# An antibody Fv against sporulation initiation phosphotransferase F

The target was sporulation initiation phosphotransferase F from Myxococcales, possibly a single domain of the protein.

Target sequence: MKVLIADDEPRIAKSLARIIESYGYEPTLARDGLEAWELFAEDPQIWGLVITDIRMPKLDGVALVKRIRACGSDIRVVFISGHGEVPDVEGVAPAMFLAKPFRRAQLLDALNGI

Starting Fv: VH: EVQLVESGGGLVKPGGSLKLSCTASGFTFSDYNMSWVRQTPEKRLEWVAFIEYNGDHTYYPDTVKGRFTISRDNAENTLYLQMSSLKSEDTAIYYCARTKDSLFDYWGLGTTLTVSS VL: DIQMTQSPSSLSASLGGRVTITCKASQDLMNVLAWYQHKPGKGPRLLIHYANQLQPGIPSRFSGSGSGRDYSFSISNLEPEDVATYYCLQNVKTYSFGAGTKLELK

Co-folded model of the target and the binder:
């Protein structure tokens, strides 16, 4: 399964990618929301999951997912939220939320709950 | 009700400078990204600047990059556009716009800049 | 840059009638397109986002459609308050507006 990971913090993005690889999935990293959108839009059908931070440069995670929903995709989404972040959930469902800091087991539970 | 009120427009000679202001009310200003968009005499709309809700990132088209600086004061609910090295093609009505999901969802009434010798 | 070609540049129609305005993009927008109304002395007003989603409070006689590079905007049951200039906007990558369409009533 191909997984798009959007996070502007390189250490977090690399850690997420390692966890995703360990479960047999194929991660692709994007450094901001606009890069993530460009990767998704190039071939929307190849993706099985999007993992995105909420706060990112150029295009935030909520705006990224709203674009994905606007083109008709119901792809599974996991938001990674920072301290005090309150996402606008209108137009993003179906979606799961995972608060930072999180443990490997919490990410697995979020993936299985989708 | 969302209100955005621009001010500071005027007549400036080429090469001059001017600072625009926009006062926001009716919403939590510090929760929203903000933009400046201008309408030329030919009635074309052009985006000119964007600033994140917290001021951490700003973006500009190449036409104004290096000459225009967007800034905000969240304690005063005010957005600014510092313009320098002004050219005749900068003549326009300048709008302050609230930005949500990369869209300009509320706009002010505009303030007019004329750059003429 | 993404170029937007909006047509017609102006049109005239009767009260109660229907008009359609089109925008063509230089590349696929994936429905990331908006429509604005602009009246003299006022700021532009967002009508439609994501090609076909009405903003809250916008009358249902306004509609949007299209996909890929080709998008349309329609007003049915034209009213005097609809006299305005209308613009499309792509916000996929930075921002590009169409040149605008001036609507007049006969």
């Amino acid at each position: 399964m191909k997984v798009l990971i959007a996070d502007d913090e390189p250490r977090i993005a690399k850690s997420l990618a390692r966890i995703i690889e360990s479960y047999g999935y194929e991660p692709t990293l994007a450094r901001d929301g606009l890069e993530a959108w460009e990767l998704f839009a190039e071939d929307p059908q190849i993706w099985g999951l999007v993992i995105t931070d909420i706060r990112m440069p150029k295009l935030d995670g909520v705006a990224l997912v709203k674009r994905i929903r606007a083109c008709g995709s119901d792809i599974r989404v996991v938001f990674i939220s920072g301290h005090g972040e309150v996402p606008d959930v209108e137009g993003v469902a179906p979606a799961m939320f995972l608060a930072k800091p999180f443990r490997r087991a919490q990410l697995l539970d979020a993936l299985n709950g989708i | 009700e969302v209100q955005l009120v621009e001010s500071g427009g005027g007549l400036v000679k080429p090469g001059g400078s001017l600072k625009l202001s926009c006062t926001a009310s009716g919403f939590t200003f510090s929760d929203y990204n903000m933009s400046w968009v201008r309408q030329t005499p030919e009635k074309r709309l052009e985006w000119v600047a964007f600033i994140e809700y917290n001021g951490d990132h700003t973006y500009y088209p190449d036409t104004v990059k290096g000459r225009f600086t967007i800034s905000r004061d969240n304690a005063e609910n005010t957005l600014y556009l510092q313009m320098s090295s002004l050219k005749s093609e900068d003549t326009a009505i300048y709008y302050c716009a609230r930005t949500k999901d990369s869209l300009f969802d509320y706009w002010g009434l505009g303030t007019t800049l004329t750059v003429s010798s | 840059d993404i170029q937007m070609t909006q047509s017609p540049s102006s049109l005239s129609a009767s009260l109660g009638g229907r008009v359609t305005i089109t925008c063509k993009a230089s590349q696929d927008l994936m429905n990331v397109l908006a429509w604005y109304q602009h009246k003299p002395g006022k700021g532009p007003r967002l009508l439609i986002h994501y090609a076909n989603q009405l903003q809250p409070g916008i009358p249902s006689r306004f509609s949007g459609s299209g996909s890929g590079r080709d998008y349309s905007f329609s007003i049915s049951n034209l009213e005097p308050e609809d006299v305005a200039t209308y613009y499309c906007l792509q916000n996929v990558k930075t921002y590009s507006f169409g040149a605008g369409t001036k609507l007049e009533l006969k």

The site combined two helical stretches, Leu34 to Pro44 and Val62 to Cys71, with loop residues Arg55, Pro57, Lys58, Leu59 and Asp88. Numbering is sequential along each chain; antibody residues carry VH or VL, and the rest belong to the target. Every structure and binding effect here was computed, not measured. Each variant was compared with the template, the best design up to that point.

## The Ala70 helix and the Pro57 loop

The first variant had methionine in place of VL Tyr50, which lay against Lys66, Arg67 and Ala70. It was predicted to bind far more weakly. No reliable pose emerged, suggesting that a flexible chain could not replace the broad ring.

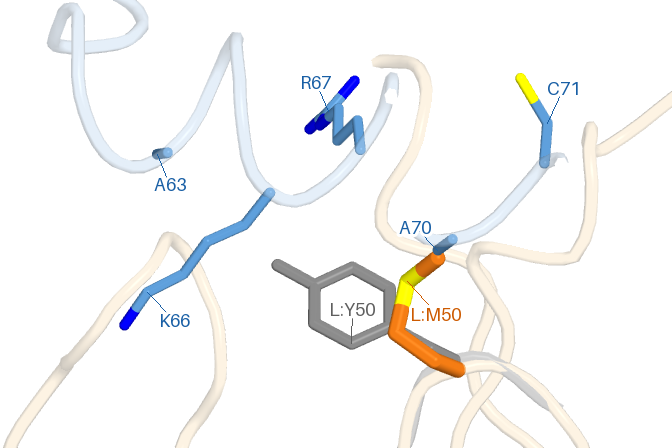
Methionine (orange) in place of VL Tyr50 (gray), overlaid on the earlier pose, with target Lys66, Arg67, Ala70 and neighbours in blue. These views use one predicted model apiece and draw its polar contacts as dashes; the discussion ignores those that don't recur across predictions.

Phenylalanine in place of VH Tyr59 removed the hydroxyl from a ring resting on Lys58. This was predicted to be very harmful, and the complex could not be modelled confidently. The hydroxyl may have mattered, though the packing contact did not show why.

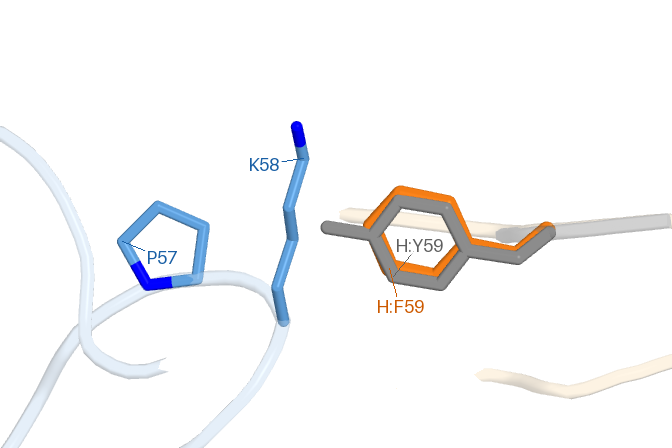
Phenylalanine in place of VH Tyr59, with target Pro57 and Lys58.

Next came valine in place of VL Asn31, which hydrogen-bonded to the Ala70 backbone. The variant was expected to be a stronger binder and became the template. Valine packed against Ala70 and Cys71, a nonpolar patch that probably suited it better than an amide. VL Met30 also reached Ala41, VL Val32 reached Trp37, and VH Glu52 met Pro57.

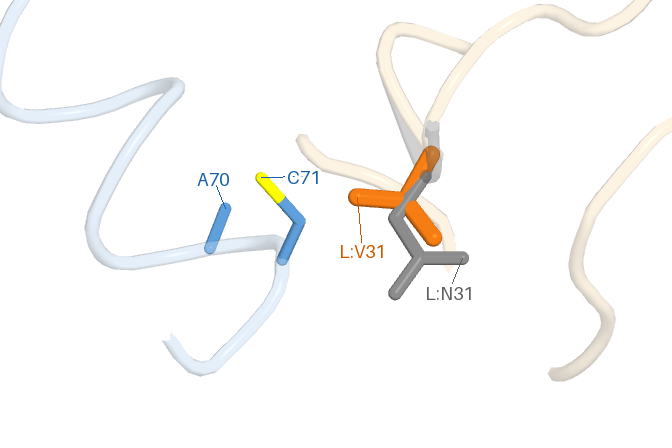
Valine in place of VL Asn31, with target Ala70 and Cys71.

Tyrosine in place of VH His57, which touched Pro57, was predicted to be harmless but no improvement, so histidine stayed. The tyrosine found no lasting partner, and the contacts of VH Tyr59 with Lys58 and VL Val32 with Trp37 lapsed. This Pro57 contact was apparently dispensable.

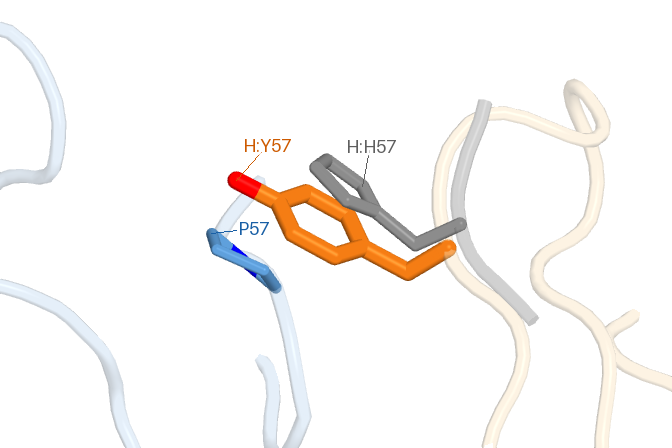
Tyrosine in place of VH His57, with target Pro57.

## Arg67 and the helical face

Alanine in place of VL Val92 shortened a residue whose backbone hydrogen-bonded to Arg67. Predicted binding was weaker. That bond survived, but VL Lys93 lost Leu34 and its salt bridge to Glu38, and VH Glu52 left Pro57. The branched valine may have braced CDR-L3.

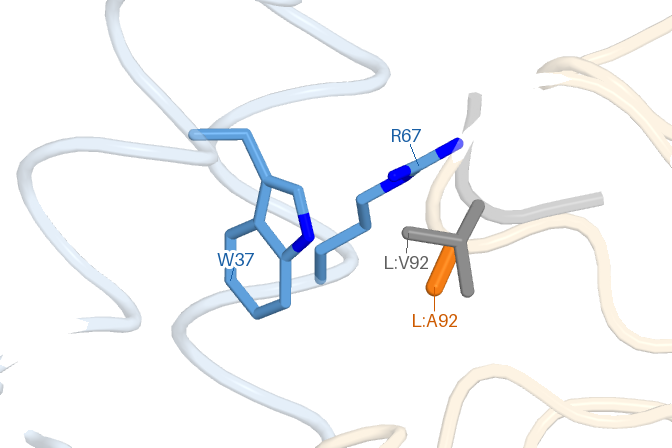
Alanine in place of VL Val92, with target Trp37 and Arg67.

Aspartate in place of VL Tyr50 put a negative charge where the ring had covered Lys66, Arg67 and Ala70. This variant was expected to be a much weaker binder and had no dependable pose. As with methionine, losing the ring was the likely cost, and basic neighbours did not compensate.

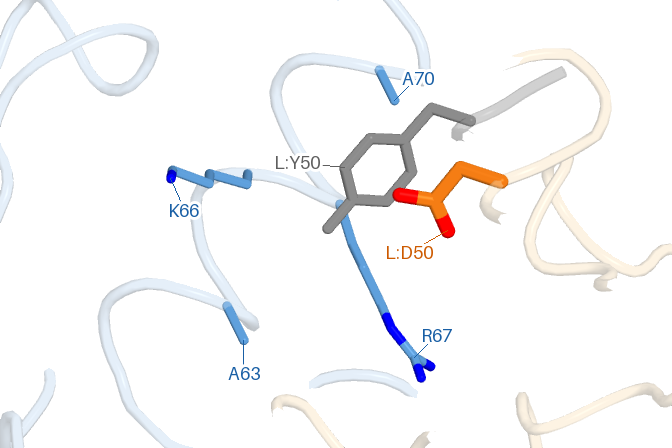
Aspartate in place of VL Tyr50, with target Ala63, Lys66, Arg67 and Ala70.

Glycine in place of VH Ser102 removed a hydroxyl that bonded to Arg67, and was predicted to be harmful. Glycine made no persistent contact, and interactions with Pro57, Trp37 and Glu38 disappeared elsewhere. Arg67 seemed to need a polar partner here.

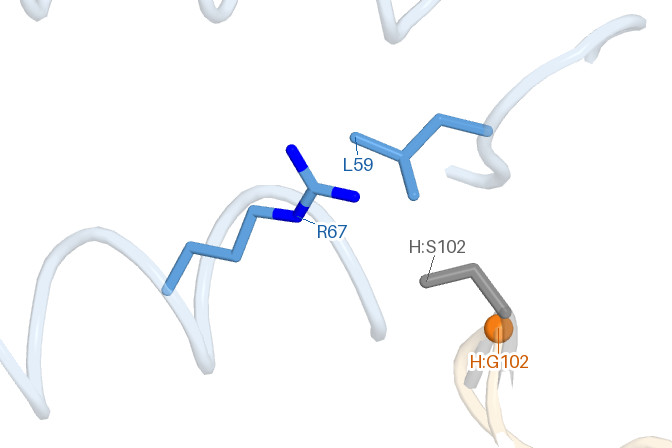
Glycine in place of VH Ser102, with target Leu59 and Arg67.

Valine in place of VH Thr99 altered a CDR-H3 residue with no consistent target contact. The variant was predicted to bind more tightly and became the template. Valine also stayed clear of the target, but the VH Asp31 backbone gained a hydrogen bond to Arg55, and VH Asp101 no longer sat near the like-charged Asp60. The effect was presumably indirect, through loop positioning.

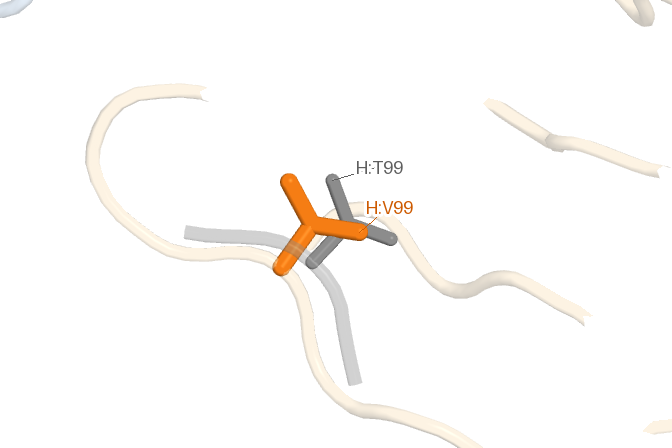
Valine in place of VH Thr99, with no target residue close enough to draw.

With valine in place of VL Met30, which spanned Trp37, Ala41 and Cys71, the Fv was expected to be a weaker binder. Only Trp37 remained in contact, and the VH Asp31 bond to Arg55 was lost. Valine was probably too short for this hydrophobic surface.

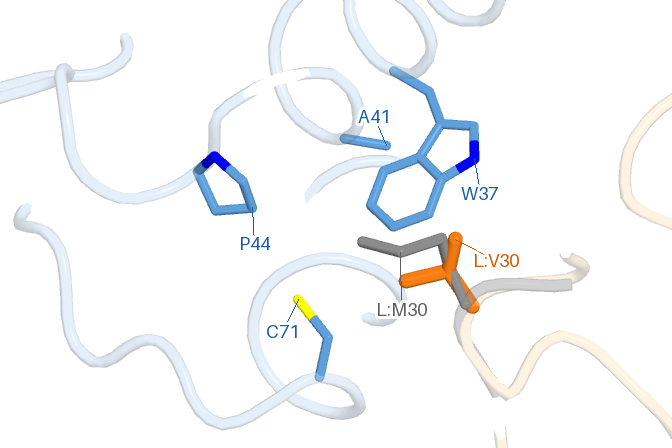
Valine in place of VL Met30, with target Trp37, Ala41, Pro44 and Cys71.

Threonine in place of VL Asn91, another backbone partner of Arg67, was predicted to be harmful. The hydrogen bond persisted, so the contacts left this result unexplained.

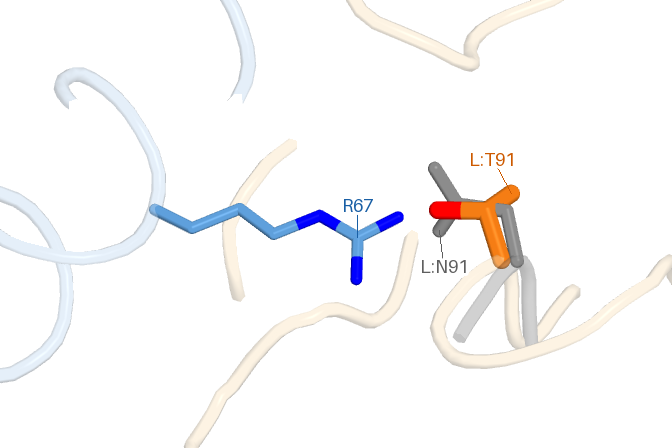
Threonine in place of VL Asn91, with target Arg67.

## CDR-H3 beside Lys66 and Arg67

Aspartate in place of VH Ser102 changed the side chain hydrogen-bonded to Arg67. The substitution was predicted to be helpful and was carried into the template. Aspartate formed a salt bridge with Arg67 and packed on Leu59. A carboxylate likely complemented the guanidinium better than a neutral hydroxyl had.

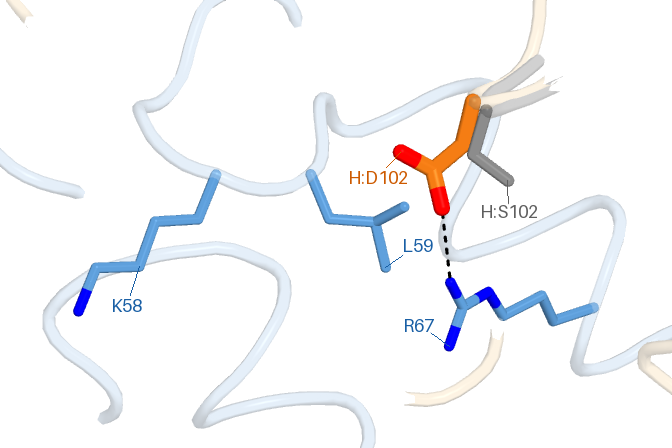
Aspartate in place of VH Ser102, with target Lys58, Leu59 and Arg67.

Phenylalanine in place of VH Asp101 replaced a residue that packed and salt-bridged with Lys66 while lying near the like-charged Asp88. This variant was predicted to bind more weakly. The ring touched Val62, Ala63, Lys66 and Asp88, but broader packing apparently could not repay the lost ion pair.

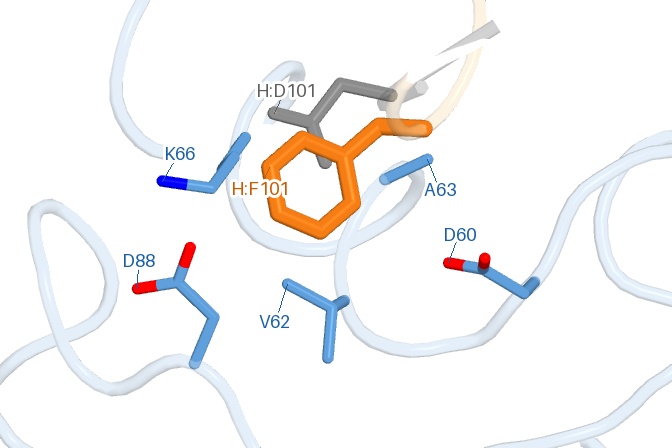
Phenylalanine in place of VH Asp101, with target Val62, Ala63, Lys66 and Asp88.

Glycine in place of VH Asp102, the partner of Leu59 and Arg67, gave an expected weaker binder. It merely grazed Ala63. The predicted order here, aspartate above serine above glycine, fitted a preference for engaging Arg67, ideally by charge.

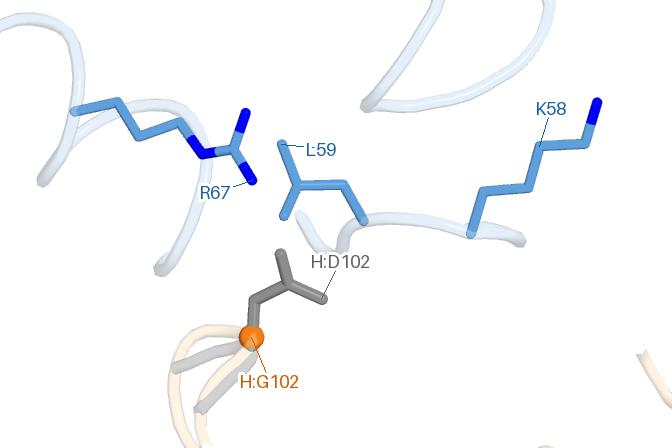
Glycine in place of VH Asp102, with target Lys58, Leu59 and Arg67.

## CDR-L1 and the Arg55 edge

Histidine in place of VL Val32, which rested against Arg67, was predicted to be severely harmful. The model settled on no trustworthy pose; perhaps the larger, polar ring did not fit beside the arginine.

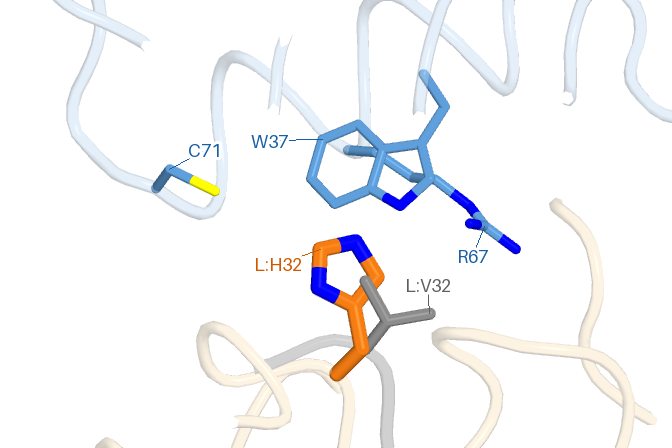
Histidine in place of VL Val32, with target Trp37, Arg67 and Cys71.

Asparagine in place of VH Tyr53 exchanged a ring lying along Arg55 for a small amide. The variant was predicted to bind much more weakly. Asparagine scarcely reached Arg55, VH Asp31 lost its bond there, and VH Glu52 and VH His57 left Pro57, although VL Val31 picked up Cys71. Ring stacking on the arginine had probably anchored this edge.

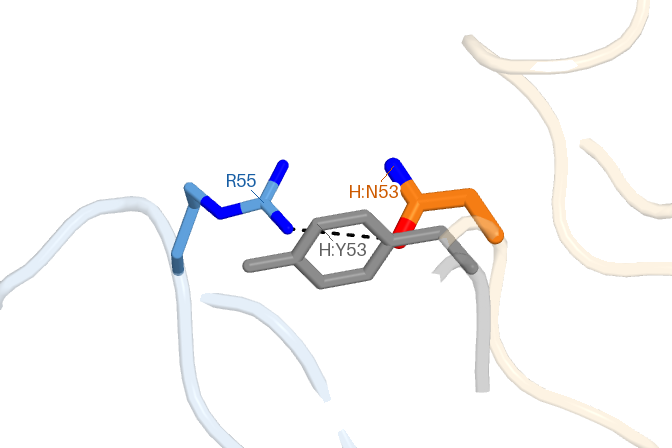
Asparagine in place of VH Tyr53, with target Arg55.

## What the target wants

The best design carried valine in place of VL Asn31, valine in place of VH Thr99 and aspartate in place of VH Ser102. It had a confidently modelled interface and was expected to be a much stronger binder than the starting Fv.

Final Fv: VH: EVQLVESGGGLVKPGGSLKLSCTASGFTFSDYNMSWVRQTPEKRLEWVAFIEYNGDHTYYPDTVKGRFTISRDNAENTLYLQMSSLKSEDTAIYYCARVKDDLFDYWGLGTTLTVSS VL: DIQMTQSPSSLSASLGGRVTITCKASQDLMVVLAWYQHKPGKGPRLLIHYANQLQPGIPSRFSGSGSGRDYSFSISNLEPEDVATYYCLQNVKTYSFGAGTKLELK

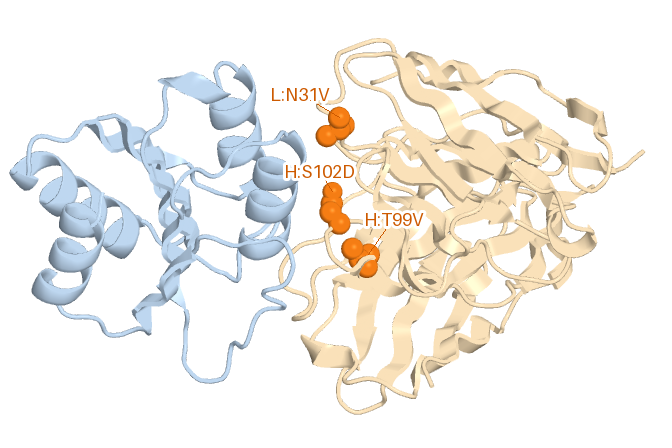
The final complex, target pale blue and Fv pale orange, with side chains that differ from the start as orange spheres.

The predictions favored an interface centred on Arg67, held by aspartate at VH 102, the backbones of VL Asn91 and VL Val92, and packing from VL Val32 and VL Tyr50. Lys66 preferred aspartate at VH 101, while VH Lys100 and VL Lys93 paired with Asp88 and Glu38. The nonpolar surface from Trp37 to Cys71 suited long methionine at VL 30 and compact valine at VL 31. Tyrosines at VH 53 and VH 59 covered Arg55 and Lys58, with valine favored behind the interface at VH 99.

The predictions argued against replacing those tyrosines or VL Tyr50, shortening VL Met30 or VL Val92, and putting histidine at VL 32 or threonine at VL 91. They also disfavored giving up the CDR-H3 aspartates' salt bridges, even for broader packing.